Researcher: The target is a Uma2 family endonuclease from Chitinophagaceae.

Target sequence: MGRPAIKVFSEVEYLALERKSSEKHFFYNGEIYAMAGASYEHNVIEDNLRLSIGNHLKGKSCRSFGCNLRMQVPGHSFYTYPDIMVICGDPVFRTDTFDTVTNPTILVEILSEGTADYDKGLKFDLYRYFQSLQEYVLVDSRKQHVLVYSRNDNGSWTMVEYKEAADRFRLHSIDLELSLADCYTGLNLPAA

Starting minibinder: QRGGLKGNYSREYLRAMAEMSKKIIPELKAAIAKSKDPEERREAEERLRLVQERLRQVRERLR

Computed backbone of the complex, before any changes:
């Protein structure tokens, strides 16, 4: 029987480096990855959604955050920065931190050419370990296309695809309905 | 295999990695010298090799 391979970086090493860094990196199972810069279209979509979600959440017990709040999947060696995070109720921090949260309610990822498969596959496999997570939203930045994964009462997940200009989707955990237009205002992207 | 340093990092980040690795190496050597548990010692020796190789790779990228 072989012991688990010793990892290139520990979580402690990653956090120490990350807290001093002027650039963001995600961490998975001993490996540190630079995070790519975001396109103009990515930034417009992020701004549109942050405005819509933020306005809706005023006076409520949930709060939205942009891409600078680090999260860690509990029980896993995975640390990252989603494009948008919603936390309902009080934040829960990783042990011995005040800068790394573990309880997102909604995660939004804005897909680029280099990240789409990763966001749809491995990330979602890991994000499902968040007991708090109710919706995972994938918004394509190159075409008008949104995937919404919603957690069901029995722990399974429903995925719905939205690609028509008049399509609307609901984030039931915060009682908010959004249109594809809400995502893509100010952009001229092709249809899916 | 070059010890697993795979990412595309800025020079600033590579310098931070080098500084951290240089601090860790003597701590590992001290732990190896003081360890009474052969299994803990072997693990520390293995980690020392990994950190030394990581530092070598970082310095090469900084050239």
């Amino acid at each position: 029987m072989g012991r688990p391979a010793i990892k290139v970086f520990s979580e402690v090493e990653y956090l120490a480096l990350e807290r001093k860094s002027s650039e963001k990196h995600f961490f998975y199972n001993g490996e540190i990855y630079a995070m790519a810069g975001a396109s103009y279209e990515h930034n417009v979509i992020e701004d549109n959604l942050r405005l819509s979600i933020g306005n809706h959440l005023k006076g409520k017990s949930c709060r939205s955050f942009g891409c600078n709040l680090r999260m860690q999947v509990p029980g896993h060696s995975f640390y990252t920065y989603p494009d948008i995070m919603v936390i309902c109720g009080d934040p829960v921090f990783r042990t011995d931190t005040f800068d790394t949260v573990t309880n997102p309610t909604i995660l939004v990822e804005i897909l680029s050419e280099g990240t789409a498969d990763y966001d749809k596959g491995l990330k979602f496999d890991l994000y499902r370990y968040f007991q708090s997570l109710q919706e995972y939203v994938l918004v394509d930045s190159r075409k008008q296309h949104v995937l919404v994964y919603s957690r069901n009462d029995n722990g399974s997940w429903t995925m719905v695809e939205y690609k028509e200009a008049a399509d609307r989707f609901r984030l039931h955990s915060i009682d908010l309905e959004l249109s594809l237009a809400d995502c893509y205002t100010g952009l001229n992207l092709p249809a899916a | 295999q070059r010890g697993g340093l795979k990412g595309n990092y800025s020079r600033e980040y590579l310098r931070a990695m080098a500084e951290m690795s240089k601090k860790i190496i003597p701590e590992l050597k001290a732990a190896i010298a003081k360890s009474k548990d052969p299994e803990e010692r072997r693990e520390a020796e293995e980690r020392l090799r990994l950190v030394q190789e990581r530092l070598r790779q970082v310095r090469e990228r900084l050239r």

Modeller: Every structure and outcome here is a model's prediction, not an experimental measurement.

Researcher: The first variant makes the changes Leu5Arg and Tyr9His in the binder's N-terminal loop. Leu5 rests on the target's Phe9, while Tyr9 lies against the target's His25 and Ile32 and hydrogen-bonds to the Ile32 backbone. What happens?

Modeller: It is a predicted loss. The binder shifts, and Arg5 leaves the target's Phe9. His9 keeps the backbone bond but trades His25 for Tyr33 and Ala34. Losing nonpolar cover on Phe9 may contribute.

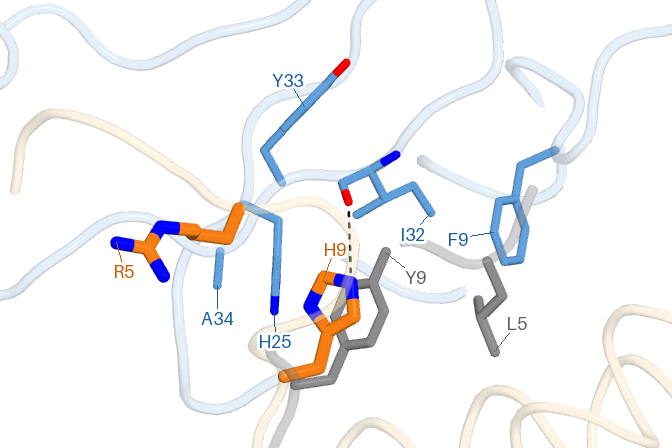
Tyr9His and Leu5Arg near target Phe9, His25 and Ile32, with old side chains gray, new ones orange and target residues blue. In every panel, a dashed line is a polar contact in that particular model; the text follows the consensus of the predictions, so the two can differ.

Researcher: What about Ser10Asn with Leu50Phe? Ser10, in the loop, hydrogen-bonds to target Glu23, and Leu50, on the second helix, touches target Ile6 and Val8.

Modeller: The modelled interaction gets weaker. Asn10 keeps the bond, but Phe50 reaches only Ile6, so the ring may fit less well than leucine.

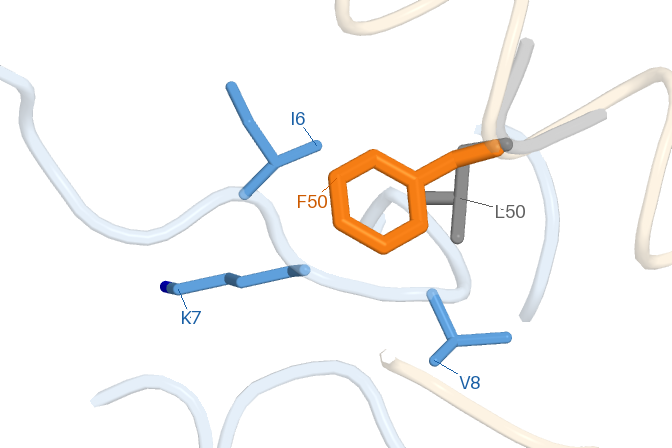
Leu50Phe beside target Ile6, Lys7 and Val8.

Researcher: Tyr13Phe and Ala16Leu are on the first helix. Tyr13 nestles among target Leu17, Ser21, His25 and Ile32, while Ala16 only grazes Leu17.

Modeller: This variant comes out ahead in the prediction and becomes the current lead. Phe13 keeps the same neighbours without the hydroxyl, and Leu16 reaches the target's Lys20 and Ser21. The added nonpolar contact plausibly helps, though neither change is seen alone.

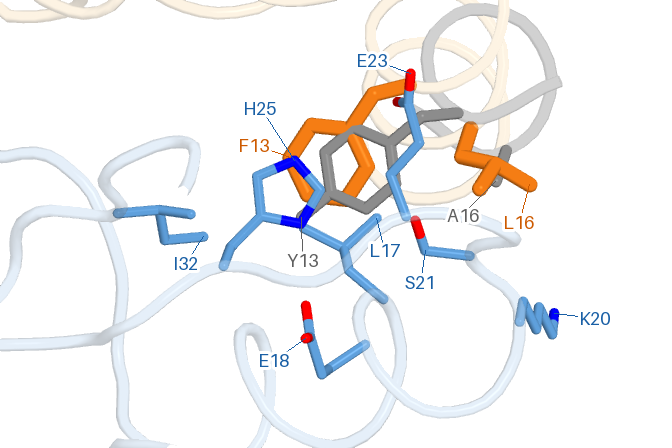
Tyr13Phe and Ala16Leu among target Leu17, Lys20, Ser21, His25 and Ile32.

Researcher: And Gly3Trp, Gly4Val and Leu16Tyr? In the loop, Gly3 has no lasting contact and Gly4 skims target Val8. Leu16 meets target Lys20 and Ser21.

Modeller: The prediction is about level, so the current lead stays. Trp3 finds the target's Ile6 and Val8, but Val4 makes no stable contact and Tyr16 loses Ser21. These effects may cancel.

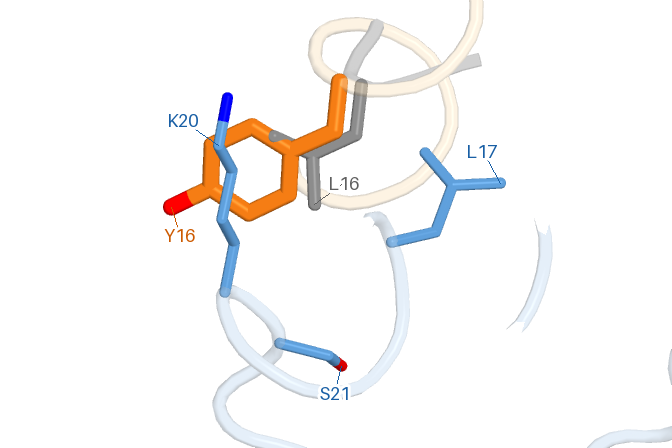
Leu16Tyr near target Leu17, Lys20 and Ser21.

Researcher: Next are Phe13Leu and Arg47Asn. Phe13 sits among target Leu17, Ser21, His25 and Ile32, and Arg47, on the second helix, forms a salt bridge with target Glu13.

Modeller: That is a large predicted loss. Leu13 retains only Leu17 and His25, and Asn47 loses the bridge. The binder shifts and its Ser10 parts from target Glu23. Poorer filling and the missing charge could both matter.

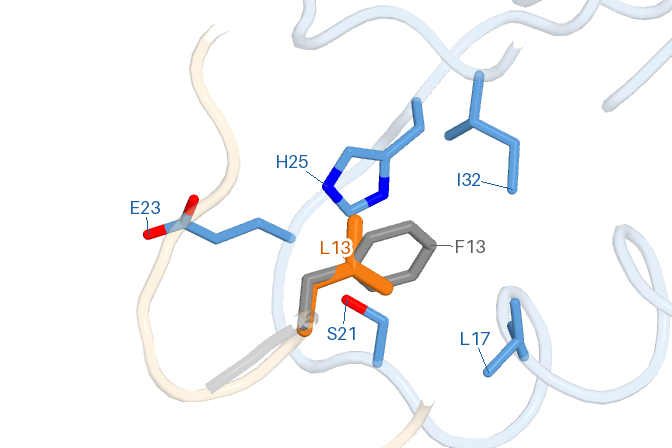
Phe13Leu among target Leu17, Ser21, His25 and Ile32.

Researcher: How does Phe13Ser do at that same site, with Gly3Ile and Lys6Asn? Gly3 is free, and Lys6, also in the loop, has a salt bridge to target Glu31.

Modeller: The modelled interaction holds about steady, and the current lead is kept. Ile3 hardly makes contact and Asn6 loses the bridge. In a shifted pose, however, Ser13 hydrogen-bonds to the target's Glu23 and His25, and binder Tyr9 gains target Tyr33 and Ala34. These contacts may make up for the ring.

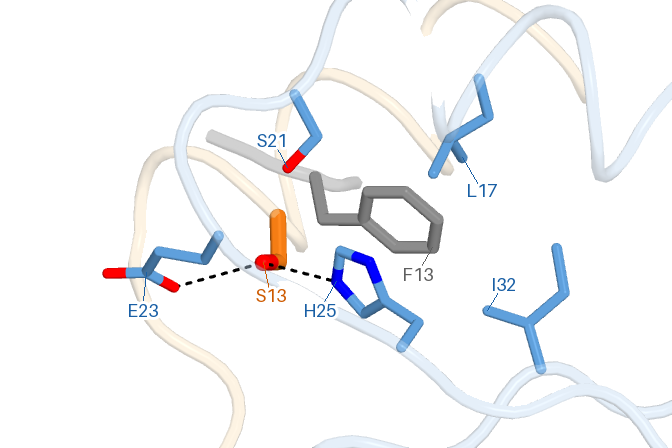
Phe13Ser near target Glu23, His25 and Ile32.

Researcher: Take Leu16Met, Ile24Leu and Leu50Pro. Leu16 touches target Lys20 and Ser21, Ile24 on the first helix touches Glu13, and Leu50 here lies against Lys7.

Modeller: There is no real predicted difference, so none is adopted. Met16 adds target Leu17, Leu24 keeps Glu13, and Pro50 meets Ile6. Proline usually strains a helix, but any cost is hidden in this combination.

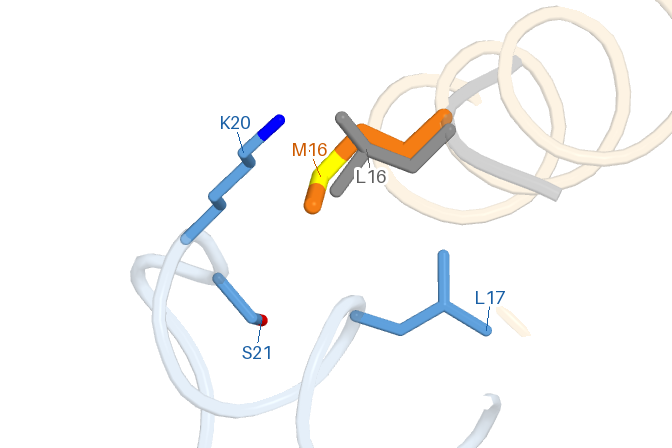
Leu16Met beside target Leu17, Lys20 and Ser21.

Researcher: What of Gly4Leu with Met20Glu? Gly4 skims target Val8, and Met20, on the first helix, contacts target Phe9, Glu13 and Leu17.

Modeller: The pair gives a predicted gain and becomes the current lead. Leu4 settles against the target's Val8, as does binder Arg54, while Glu20 keeps only Leu17. Better cover of Val8 is a plausible cause, but the changes are not separated.

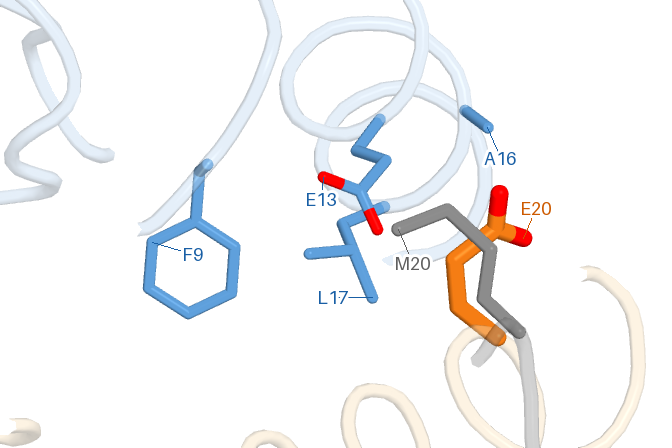
Met20Glu near target Phe9, Glu13 and Leu17.

Researcher: Arg2Pro is in the loop and Pro26Ala in the first helix. Neither old residue has a lasting target contact.

Modeller: The variant ties with the current lead in the prediction and is set aside. Both positions stay clear of the target, which probably explains it, although binder Leu50 slips off target Val8.

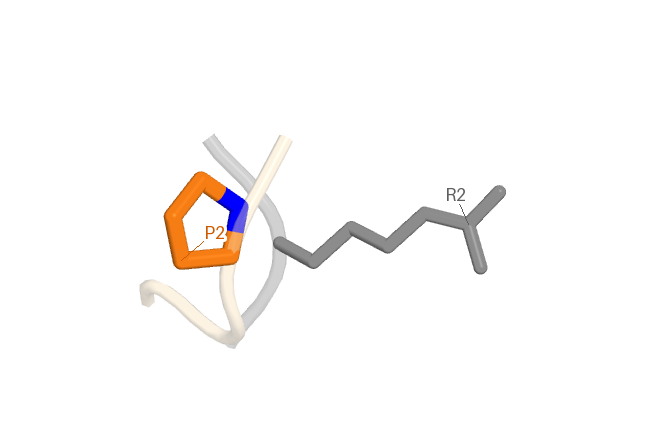
Arg2Pro, with no target residue close enough to draw.

Researcher: Suppose Phe13Leu comes with Leu50Phe. Phe13 still has target Leu17, Ser21, His25 and Ile32 around it, and Leu50 touches Ile6 and Val8.

Modeller: The modelled interaction gets much weaker. Phe50 spans the target's Ile6, Lys7 and Val8, but Leu13 keeps only His25. Binder Tyr9 and Ser10 also lose contacts. Leucine at 13 may offer neither the ring's reach nor serine's hydrogen bonds, though it never appears alone.

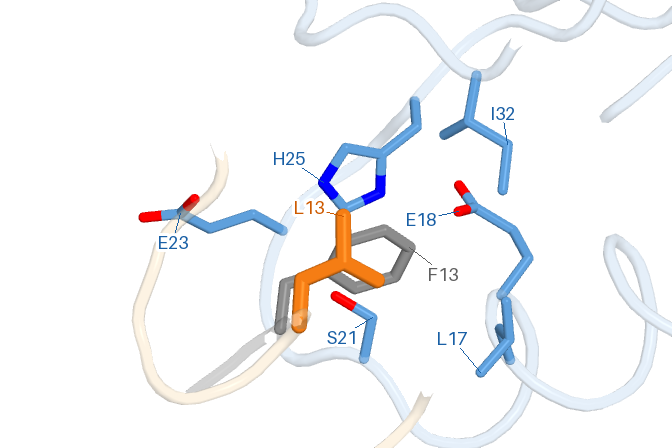
Phe13Leu near target Leu17, Ser21, His25 and Ile32.

Researcher: And Arg2Pro with Ala44Leu and Arg49Glu, those two on the second helix? None of the old residues engages the target.

Modeller: The prediction is essentially unchanged, and so is the current lead. The replacements also stay out of contact, which likely makes these positions tolerant.

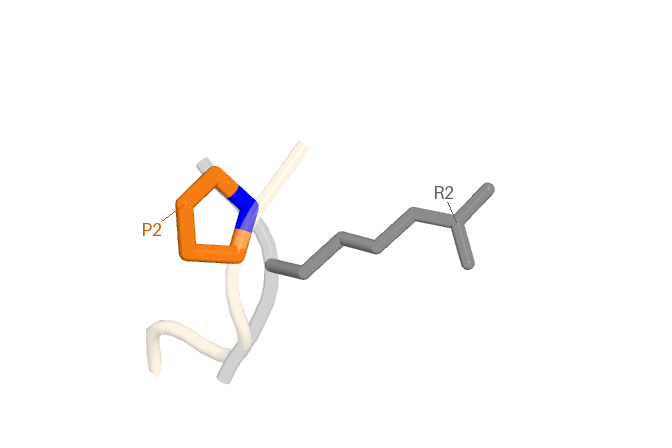
Arg2Pro, with no target residue within drawing range.

Researcher: Now Ile24Val, Pro26Ala and Arg49Glu. Only Ile24 touches the target, at Glu13.

Modeller: This is a predicted gain, and all three enter the current lead. Val24 still touches Glu13, the others touch nothing, and binder Leu50 loses target Val8, so the contacts don't explain it. The other two changes each appeared in level variants, which hints at Val24 without isolating it.

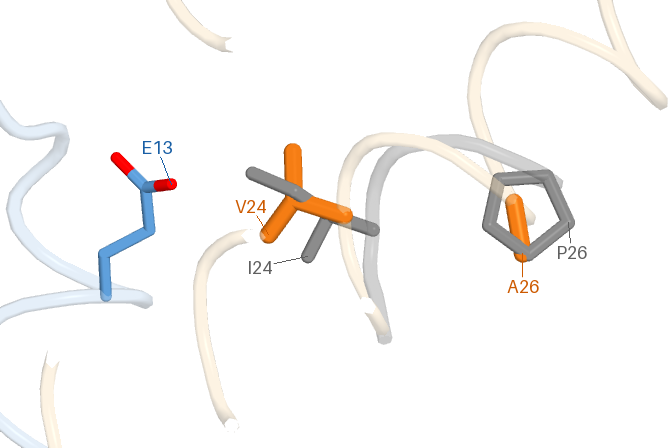
Ile24Val and Pro26Ala, with target Glu13.

Researcher: Consider Met17Lys, Arg47Gln and Leu50Asn. Met17, on the first helix, lies against target Phe9 and Leu17. Arg47 bridges to Glu13 and bonds to the backbone of Lys7 and Val8, and Leu50 touches Ile6.

Modeller: It comes out far behind in the prediction, in a different pose. Lys17 bridges to the target's Glu13 and contacts Val8 and Phe9, but Gln47 disengages and Asn50 only brushes Arg3. The lysine apparently cannot replace the lost anchoring.

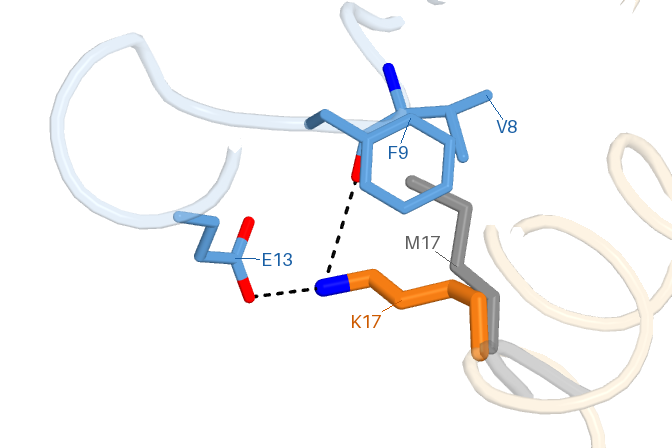
Met17Lys near target Val8, Phe9 and Glu13, with the old binder laid onto the new pose.

Researcher: What about Leu5Val and Tyr9Asn? Leu5 covers target Phe9, and Tyr9 rests on Ile32 and bonds to its backbone.

Modeller: The predicted loss is large. The binder shifts, both smaller residues make only glancing contacts, and the backbone bond disappears. Binder Leu4 also leaves target Val8. The loop probably needs more reach at one or both positions.

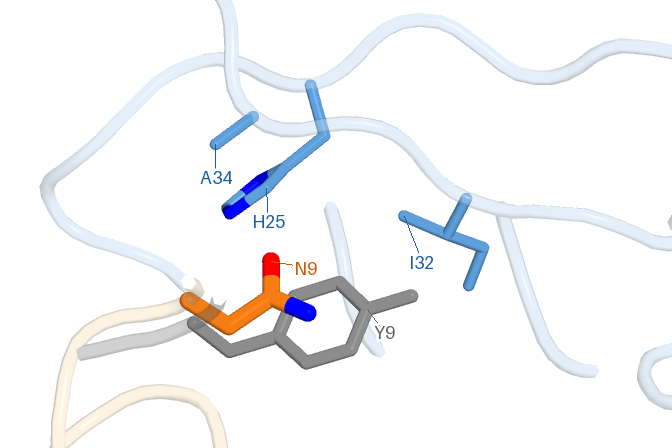
Tyr9Asn near target His25, Ile32 and Ala34.

Researcher: Then Tyr9Lys with Leu16Lys, replacing the residues against target Ile32 and against Lys20 and Ser21?

Modeller: The variant falls behind in the prediction. Lys9 preserves the Ile32 contact and backbone bond. Lys16 loses Ser21 and puts a positive side chain against the target's Lys20, which may be unfavorable.

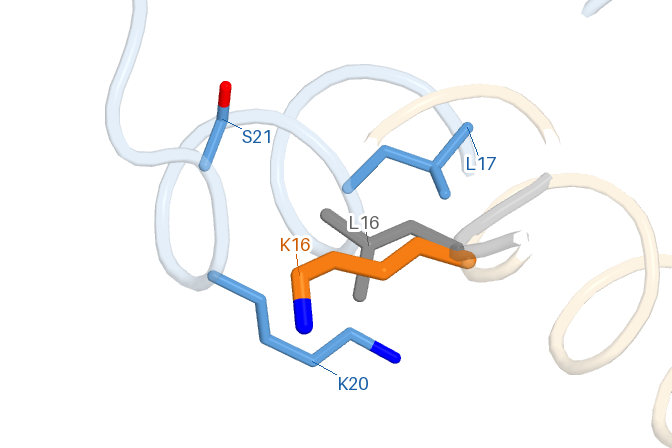
Leu16Lys beside target Leu17, Lys20 and Ser21.

Researcher: Next come Lys6Asn, Glu12Asn and Arg54Leu. Lys6 touches target Glu31. Glu12, on the first helix, bonds to Ser22 near Glu23. Arg54, on the second, lies against Val8 and Phe9, bonds to the Val8 backbone and bridges to Glu13.

Modeller: The modelled interaction becomes far weaker. Asn6 bonds to target Glu31, but Asn12 loses its contact. Leu54 keeps only the nonpolar contacts, and binder Leu4 and Leu5 lose theirs. The missing polar links are a likely cause.

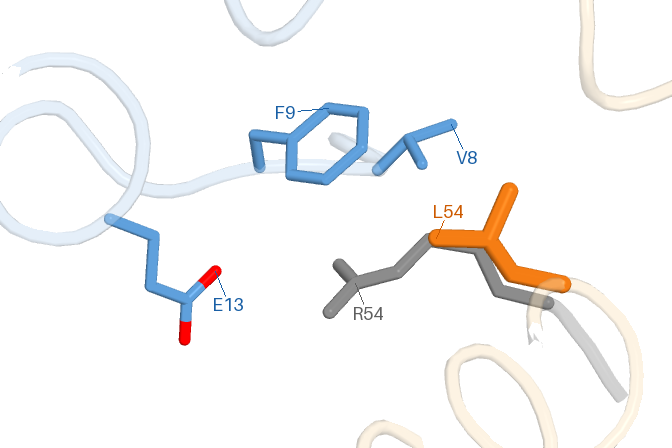
Arg54Leu near target Val8, Phe9 and Glu13.

Researcher: How about Glu20Arg and Leu50Val? Glu20 now touches target Leu17 and the like-charged Glu13, and Leu50 touches Ile6.

Modeller: Together they bring a large predicted loss. Arg20 keeps Leu17 but forms no bridge to Glu13, ending up near the target's positive Lys20. Val50 scarcely reaches Ile6 and Val8, and binder Leu4 leaves Val8. Repulsion and looser packing may both contribute.

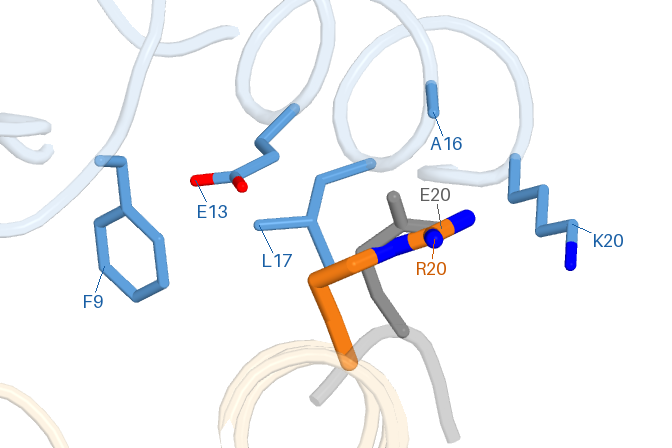
Glu20Arg near target Glu13, Leu17 and Lys20.

Researcher: And Val24Ile with Arg54Leu? Val24 touches target Glu13, while Arg54 holds Val8, Phe9 and Glu13.

Modeller: This lands well behind in the prediction. Ile24 keeps its contact, but Leu54 again lacks the backbone bond and salt bridge, and binder Leu4 and Leu5 again disengage. Isoleucine was present in earlier leads, so losing the arginine is the likelier main cause.

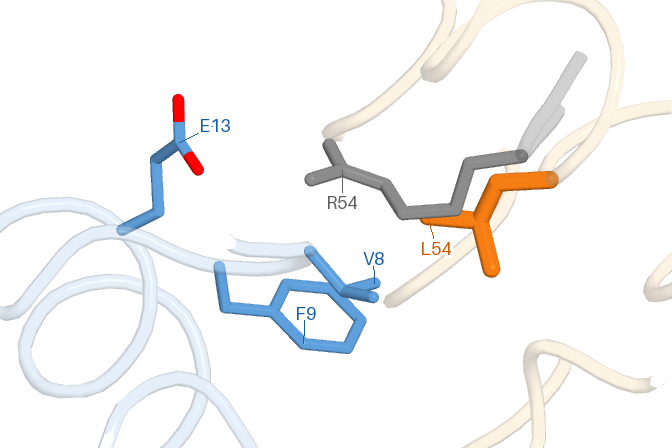
Arg54Leu beside target Val8, Phe9 and Glu13.

Researcher: Which design is best overall?

Modeller: It is the current lead, carrying Gly4Leu, Tyr13Phe, Ala16Leu, Met20Glu, Ile24Val, Pro26Ala and Arg49Glu. It comes out far ahead of the start in the prediction, with a confidently modelled interface.

Final sequence: QRGLLKGNYSREFLRLMAEESKKVIAELKAAIAKSKDPEERREAEERLELVQERLRQVRERLR

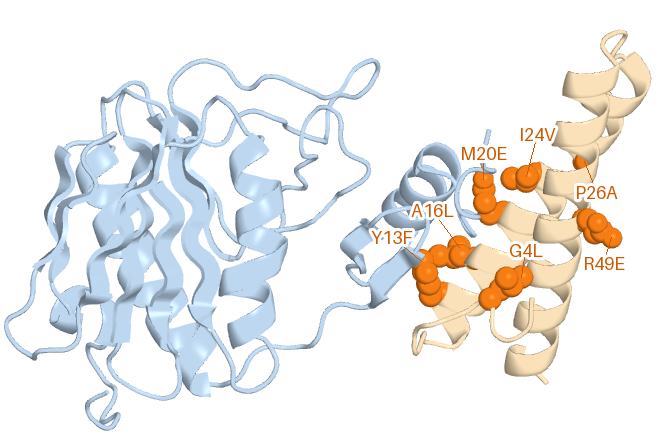
The final complex, with the target pale blue, the binder pale orange and side chains that differ from the start as orange spheres.

Researcher: What does this target want from a binder?

Modeller: The predictions favor nonpolar cover for the target's Ile6, Val8, Phe9 and Leu17, supplied by binder Leu4, Leu5, Met17 and Leu50. They also favor arginines at binder positions 47 and 54, which pair with target Glu13 and bond to the nearby backbone.

Around the target's His25 and Ile32, they favor tyrosine at binder position 9 and phenylalanine at 13, although serine at 13 is tolerated in a shifted pose. Binder Ser10 and Glu12 add hydrogen bonds to target Glu23 and Ser22, and leucine or methionine at 16 suits the surface by target Lys20 and Ser21.

Since the changes come in groups, the cautions are inferences. The predictions argue against replacing either arginine with a neutral residue, putting leucine at 13, shrinking the loop residues at 5 and 9, or placing positive charge at 16 or 20 near the target's Lys20.